The target was integration host factor subunit beta.

Target sequence: MTKSELIERIAERQDQLSAKDIELAVKLVLEYMSQALSTGERIEIRGFGSFSLHFRAPRTGRNPKTGESVTLPGKYVPHFKPGKEMRDRVNESIQSEG

Starting minibinder sequence: MTLEEVLKRLLKEAKSPAVAVNLAFVVAPIIFDASGVSEKQMEEFREELKKLQEKFGKYDQDKMTEEEAEELIKELLKIAENIKNQ

The two are predicted to dock like this:
Amino acid sequence: MTKSELIERIAERQDQLSAKDIELAVKLVLEYMSQALSTGERIEIRGFGSFSLHFRAPRTGRNPKTGESVTLPGKYVPHFKPGKEMRDRVNESIQSEG
Amino acid sequence: MTLEEVLKRLLKEAKSPAVAVNLAFVVAPIIFDASGVSEKQMEEFREELKKLQEKFGKYDQDKMTEEEAEELIKELLKIAENIKNQ
Repeated sequence: MTKSELIERIAERQDQLSAKDIELAVKLVLEYMSQALSTGERIEIRGFGSFSLHFRAPRTGRNPKTGESVTLPGKYVPHFKPGKEMRDRVNESIQSEG
Repeated sequence: MTLEEVLKRLLKEAKSPAVAVNLAFVVAPIIFDASGVSEKQMEEFREELKKLQEKFGKYDQDKMTEEEAEELIKELLKIAENIKNQ
């Protein structure tokens, strides 16, 4: 599911806001979250989950074109941890279909 | 980026002042929660926001001015600031 498809599905579930209005809201929330993570902040959304940065240690890899060894520096990566409510909801849904 | 910056962008980019306020009521709870507030602060924010939503409901949304929307946005920001400073 793409961002555009998500916006359309939200728009179909209500008639107070247009798809363009919903797009603006989605854009700003995602921008807010992206900027917060880029400054090292943790994000917690009750009933959904949390976002934080995890550090990945430096490692050695190989250039697949030349076979030469390269050093891949350590880096921070975004990480999502689902909350209990989300985990429970997913398992109820999947188990009910099975 | 701060809650104030997000809400000011809504005022600027929404297709009408009333839409800006409607969207503000949708996104502000998400951003306030994400800023690391306590459960008590979140409950207080929701209660104060509900009162502000009732005030907004008394406006003729089709005729809402930019100035009226800006005032409601300022009230929302003041609610958020007051609760975070407790």

All structures and binding outcomes here were predicted by computer, and none was measured at the bench.

The first candidate changed the binder from A to K at position 34 and from S to W at position 38. It was predicted to bind more weakly than the starting design, which remained our template, the best design so far. The binder's A34, in helix 2, had only grazed target Y32, R42, I43 and E44, while S38, in a loop, had grazed target R46. No reliable bound structure emerged, and neither change could be blamed individually.

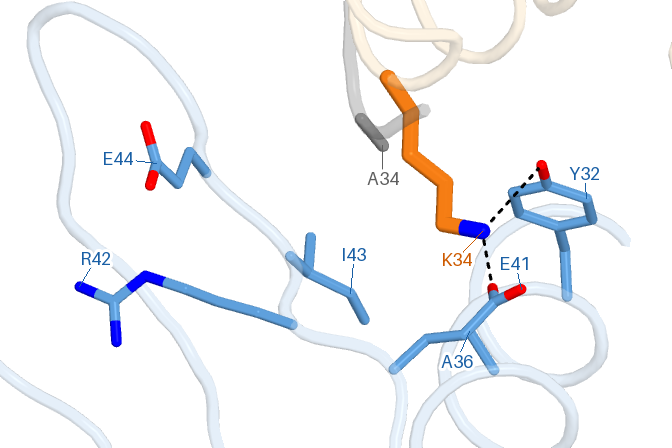
A to K at binder position 34, with the old side chain gray, the new one orange, and target residues including Y32, I43 and E44 blue. The close-ups each come from a single predicted structure, whose polar contacts are dashed; a bond that most other predictions lack is treated as absent in the text.

Next came D to A at position 33, in helix 2, and computationally this candidate bound comparably to the template. The aspartate had rested against target R46, forming a salt bridge with it and a hydrogen bond to its backbone. Alanine merely brushed target E44, and binder V37 lost its backbone hydrogen bond to R46. Binder E39 gained packing against that arginine, perhaps compensating. The template kept its aspartate.

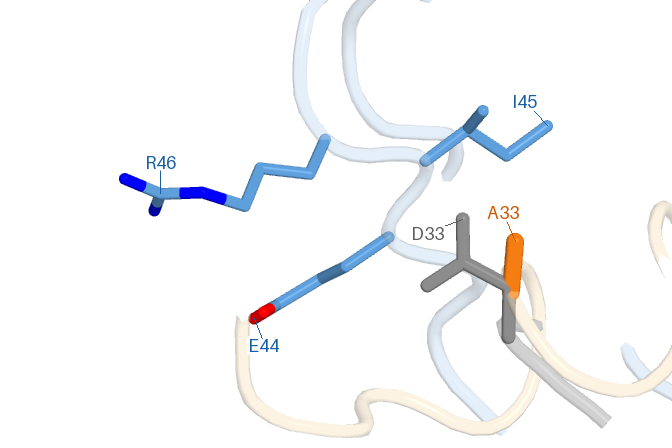
D to A at binder position 33, beside target E44, I45 and R46.

What about D to W at the same position? Predicted binding worsened, and the change was dropped. The candidate could not be placed on the target with confidence. Since alanine had been tolerated, the bulk of tryptophan seemed a likelier cause than the missing charge alone.

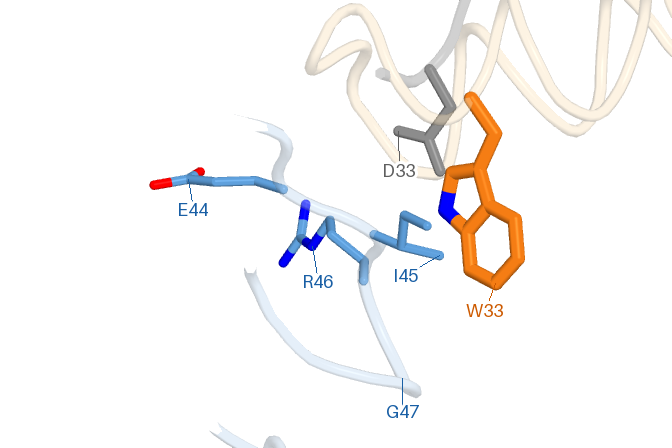
D to W at binder position 33, beside target E44 through G47.

With M to H at position 1, modelled binding stayed about level. At the binder's N-terminal tip, methionine had lain against target E31, Y32 and Q35, whereas histidine kept only Q35. Those extra contacts apparently contributed little, though methionine stayed in the template.

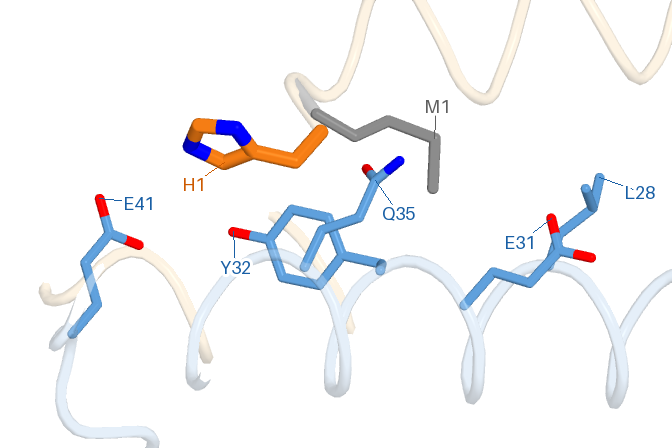
M to H at binder position 1, near target E31, Y32 and Q35.

The candidate with I to W at position 31 was expected to show weaker binding than the template. Isoleucine had packed from helix 2 against the ring of target Y32. Tryptophan gave no trustworthy complex, so I could only infer that its broad ring suited the spot less well than a compact, branched side chain. Isoleucine stayed.

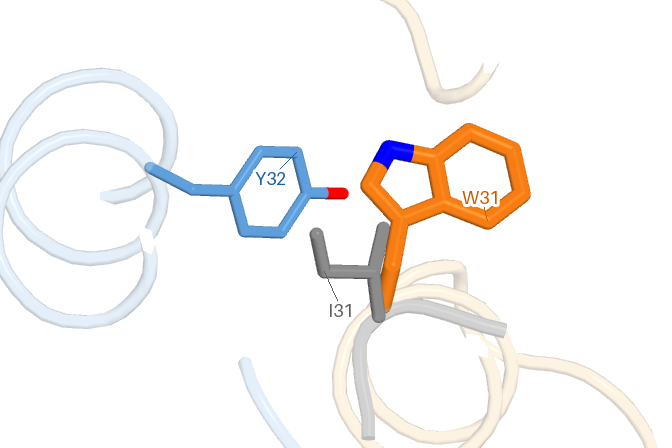
I to W at binder position 31, with target Y32.

Then we had D to R at position 33, a candidate predicted to bind more weakly than the template. A negative partner for target R46 had been replaced by a long, positive side chain. Repulsion, size or both could have been responsible, but there was no dependable structure to inspect, and the change was set aside.

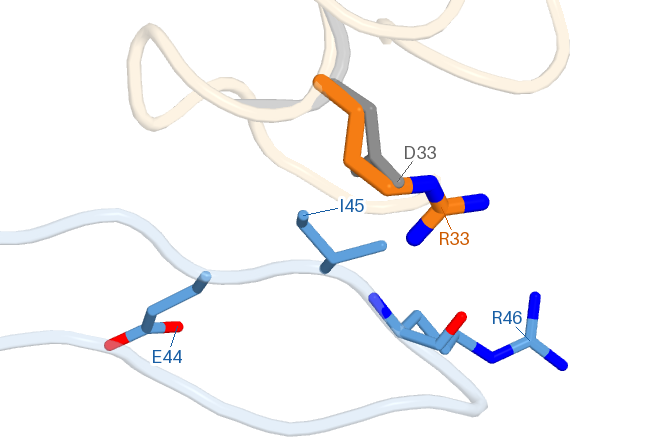
D to R at binder position 33, near target E44, I45 and R46.

In the calculations, the candidate carrying N to K at position 22 bound far more favorably than the template. From helix 2, asparagine had hardly reached target L17, whereas lysine packed against it. We tend to think of lysine as a charge, but its long hydrocarbon stem can cover a leucine, and that plausibly helped here. This candidate became the template.

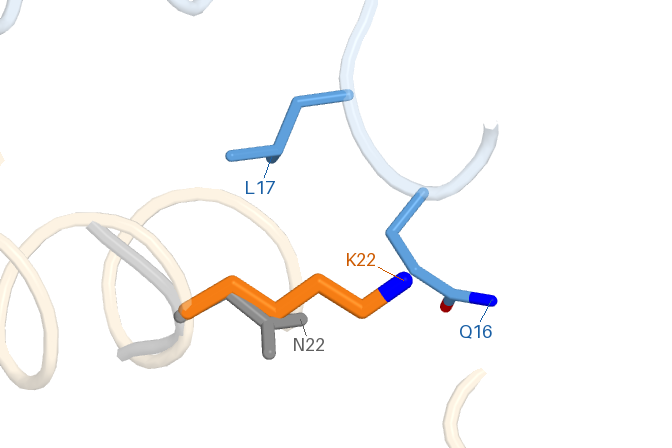
N to K at binder position 22, with target Q16 and L17.

That brought us to D to L at position 33 together with V to D at position 37, and predicted binding worsened sharply. Both original residues had held target R46, the aspartate through contacts that included a salt bridge, and the loop valine through its backbone. The candidate had no reliable binding mode and was discarded. Disturbing both sides of that grip may have been too much.

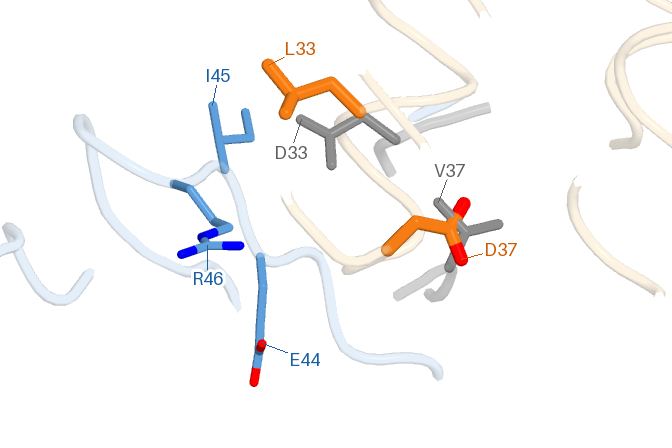
D to L at binder position 33 and V to D at position 37, near target E44, I45 and R46.

With only D to L at position 33 in place, computed binding fell, though less steeply, suggesting that the change at 37 had added harm in the pair. Leucine found target I45 but gave up the aspartate's contacts with R46. As with alanine, binder V37 lost its hydrogen bond and binder E39 leaned on R46, so those shifts alone did not explain the decline. The template stood.

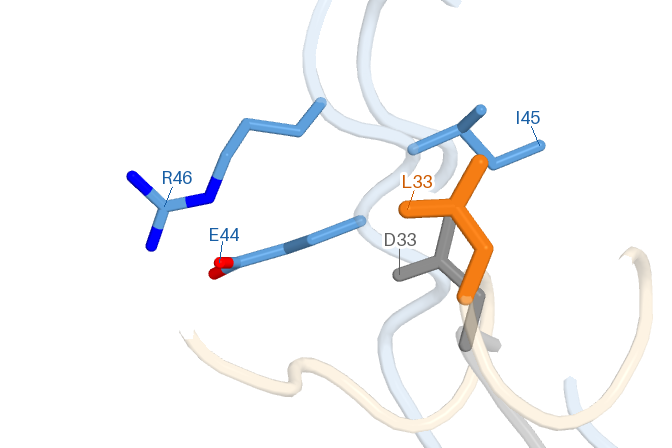
D to L at binder position 33, alongside target E44, I45 and R46.

For I to F at position 31, the prediction was much weaker binding than the template's. Phenylalanine kept the contact with target Y32 and added V29, while binder K22 gained a hydrogen bond to the backbone of target Q16. However, binder I30 lost its packing on V29. The ring may have unsettled the fit between the helices, which would also account for tryptophan's result. Isoleucine stayed again.

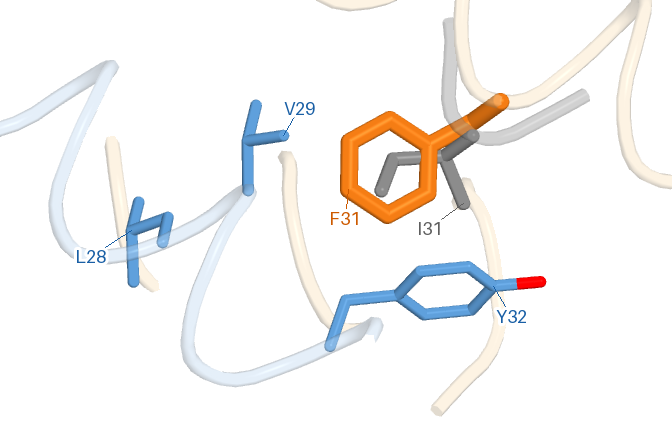
I to F at binder position 31, with target L28, V29 and Y32.

The next candidate paired L to T at position 10 with E to D at position 13, both in helix 1. It was modelled as a weaker binder than the template and was not kept. Leucine had covered target L24 and L28, while threonine only skimmed L28. Aspartate still touched target L24 but lacked glutamate's salt bridge to target K27. Both replacements seemed short of reach, although their effects could not be separated.

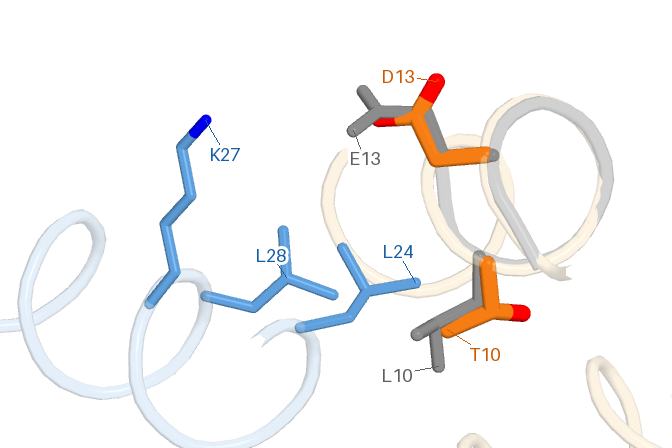
L to T at binder position 10 and E to D at position 13, with target L24, K27 and L28.

Computationally, the candidate carrying V to I at position 27 bound about as well as the template. Both side chains sat against target A25 and V29 from helix 2. There was apparently room for an extra carbon but no new partner for it, and valine was retained.

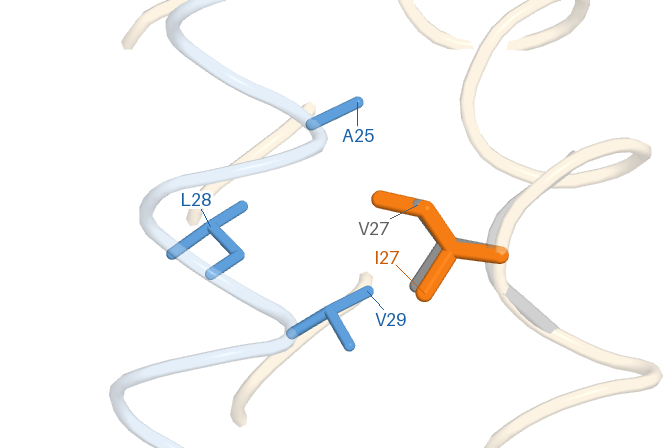
V to I at binder position 27, near target A25, L28 and V29.

Then came V to I at position 19 with E to D at position 39, and predicted binding improved. In helix 2, isoleucine lay against target D21, as valine had. In helix 3, aspartate formed a salt bridge with target R46, which glutamate had scarcely touched in this template. Hydrogen bonds also appeared between binder K22 and target Q16, and between the backbone of binder S38 and R46. A firmer hold on the arginine was a plausible reason, but neither change was tested alone. Both entered the template.

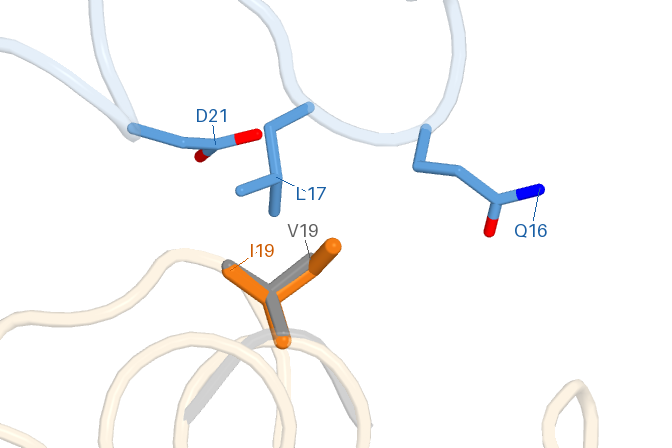
V to I at binder position 19, with target Q16, L17 and D21.

With V to L at position 37, predicted binding fell. This loop residue kept its backbone hydrogen bond to target R46, while elsewhere binder K22 lost its bond to target Q16. The local contacts offered no explanation, and valine stayed.

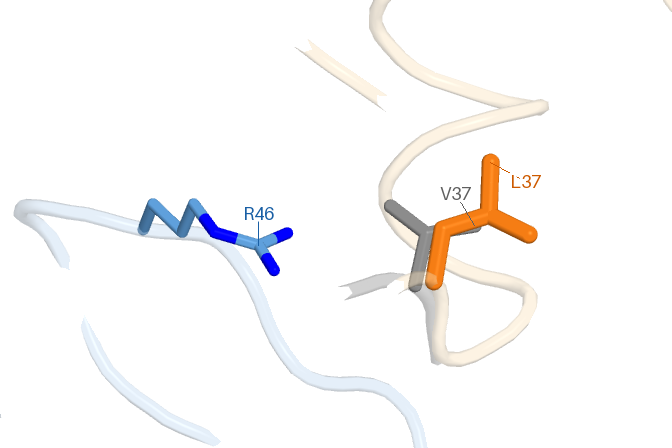
V to L at binder position 37, beside target R46.

The candidate with S to M at position 35 was expected to bind on par with the template. Serine, in helix 2, had made only glancing contact with target Y32, and methionine did no more. Its added hydrophobic length seemingly went unused, and the change was not carried forward.

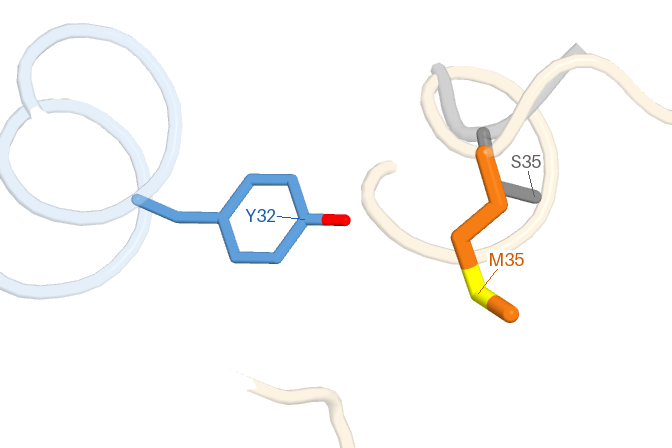
S to M at binder position 35, near target Y32.

Next door, we had A to M at position 34. This candidate was predicted to bind more strongly than the template, and replaced it. Where alanine had made only faint contact, methionine nestled against target Y32, M33, I43 and I45. Its flexible, nonpolar chain probably filled a hydrophobic patch between the target's helix and strand. Lysine's charge would be a poorer match there, though lysine had only been tried alongside another change.

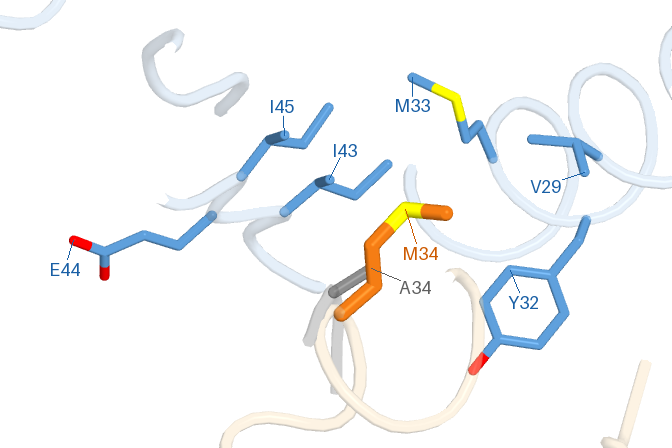
A to M at binder position 34, among target Y32, M33, I43 and I45.

In the calculations, the candidate carrying E to L at position 13 and I to Q at position 31 bound far less favorably than the template. Leucine could not supply glutamate's salt bridge to target K27, and glutamine put a polar group where isoleucine had met target Y32. Either could have mattered, but no credible complex emerged, and neither change was kept.

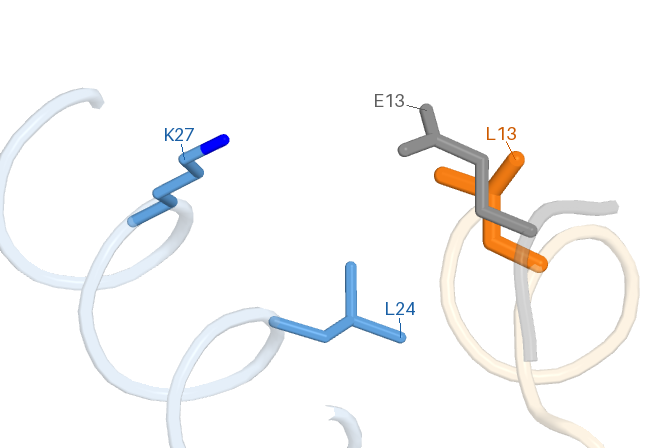
E to L at binder position 13, with target L24 and K27.

So the best design overall carried V to I at position 19, N to K at position 22, A to M at position 34 and E to D at position 39. It had a confidently modelled interface and was predicted to bind far better than the starting design.

Its sequence: MTLEEVLKRLLKEAKSPAIAVKLAFVVAPIIFDMSGVSDKQMEEFREELKKLQEKFGKYDQDKMTEEEAEELIKELLKIAENIKNQ

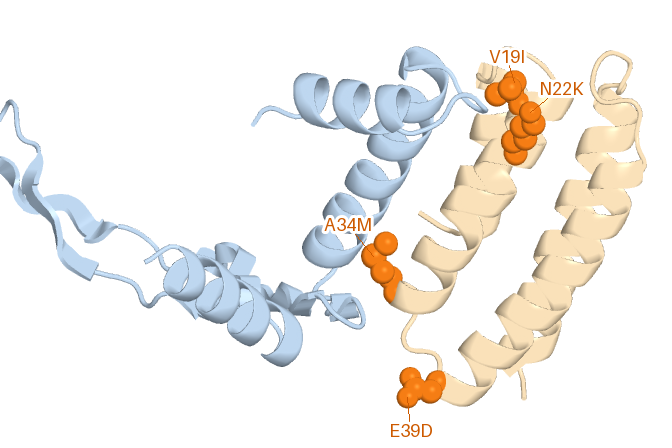
The whole final complex, with the target pale blue, the binder pale orange, and side chains that differ from the start as orange spheres.

What, then, did this target want from a binder? The predictions favored nonpolar side chains along its helix, with binder V6, L10, L23, V27 and I30 covering target L24, A25, L28 and V29. At one end, they favored lysine at binder position 22, reaching target L17 alongside binder I19. At the other, they favored isoleucine at 31 against target Y32, and methionine at 34 extending to target I43 and I45.

Around that core, the favored design matched charges, pairing binder R9 with target E31, binder E13 with target K27, and binder D33 and D39 with target R46, which the backbone of binder V37 also held. Alanine was tolerated at 33, so that particular salt bridge appeared dispensable. The predictions argued against tryptophan, arginine or leucine at binder position 33, aromatic rings at 31, leucine or probably aspartate at 37, and shortening 10 and 13 together.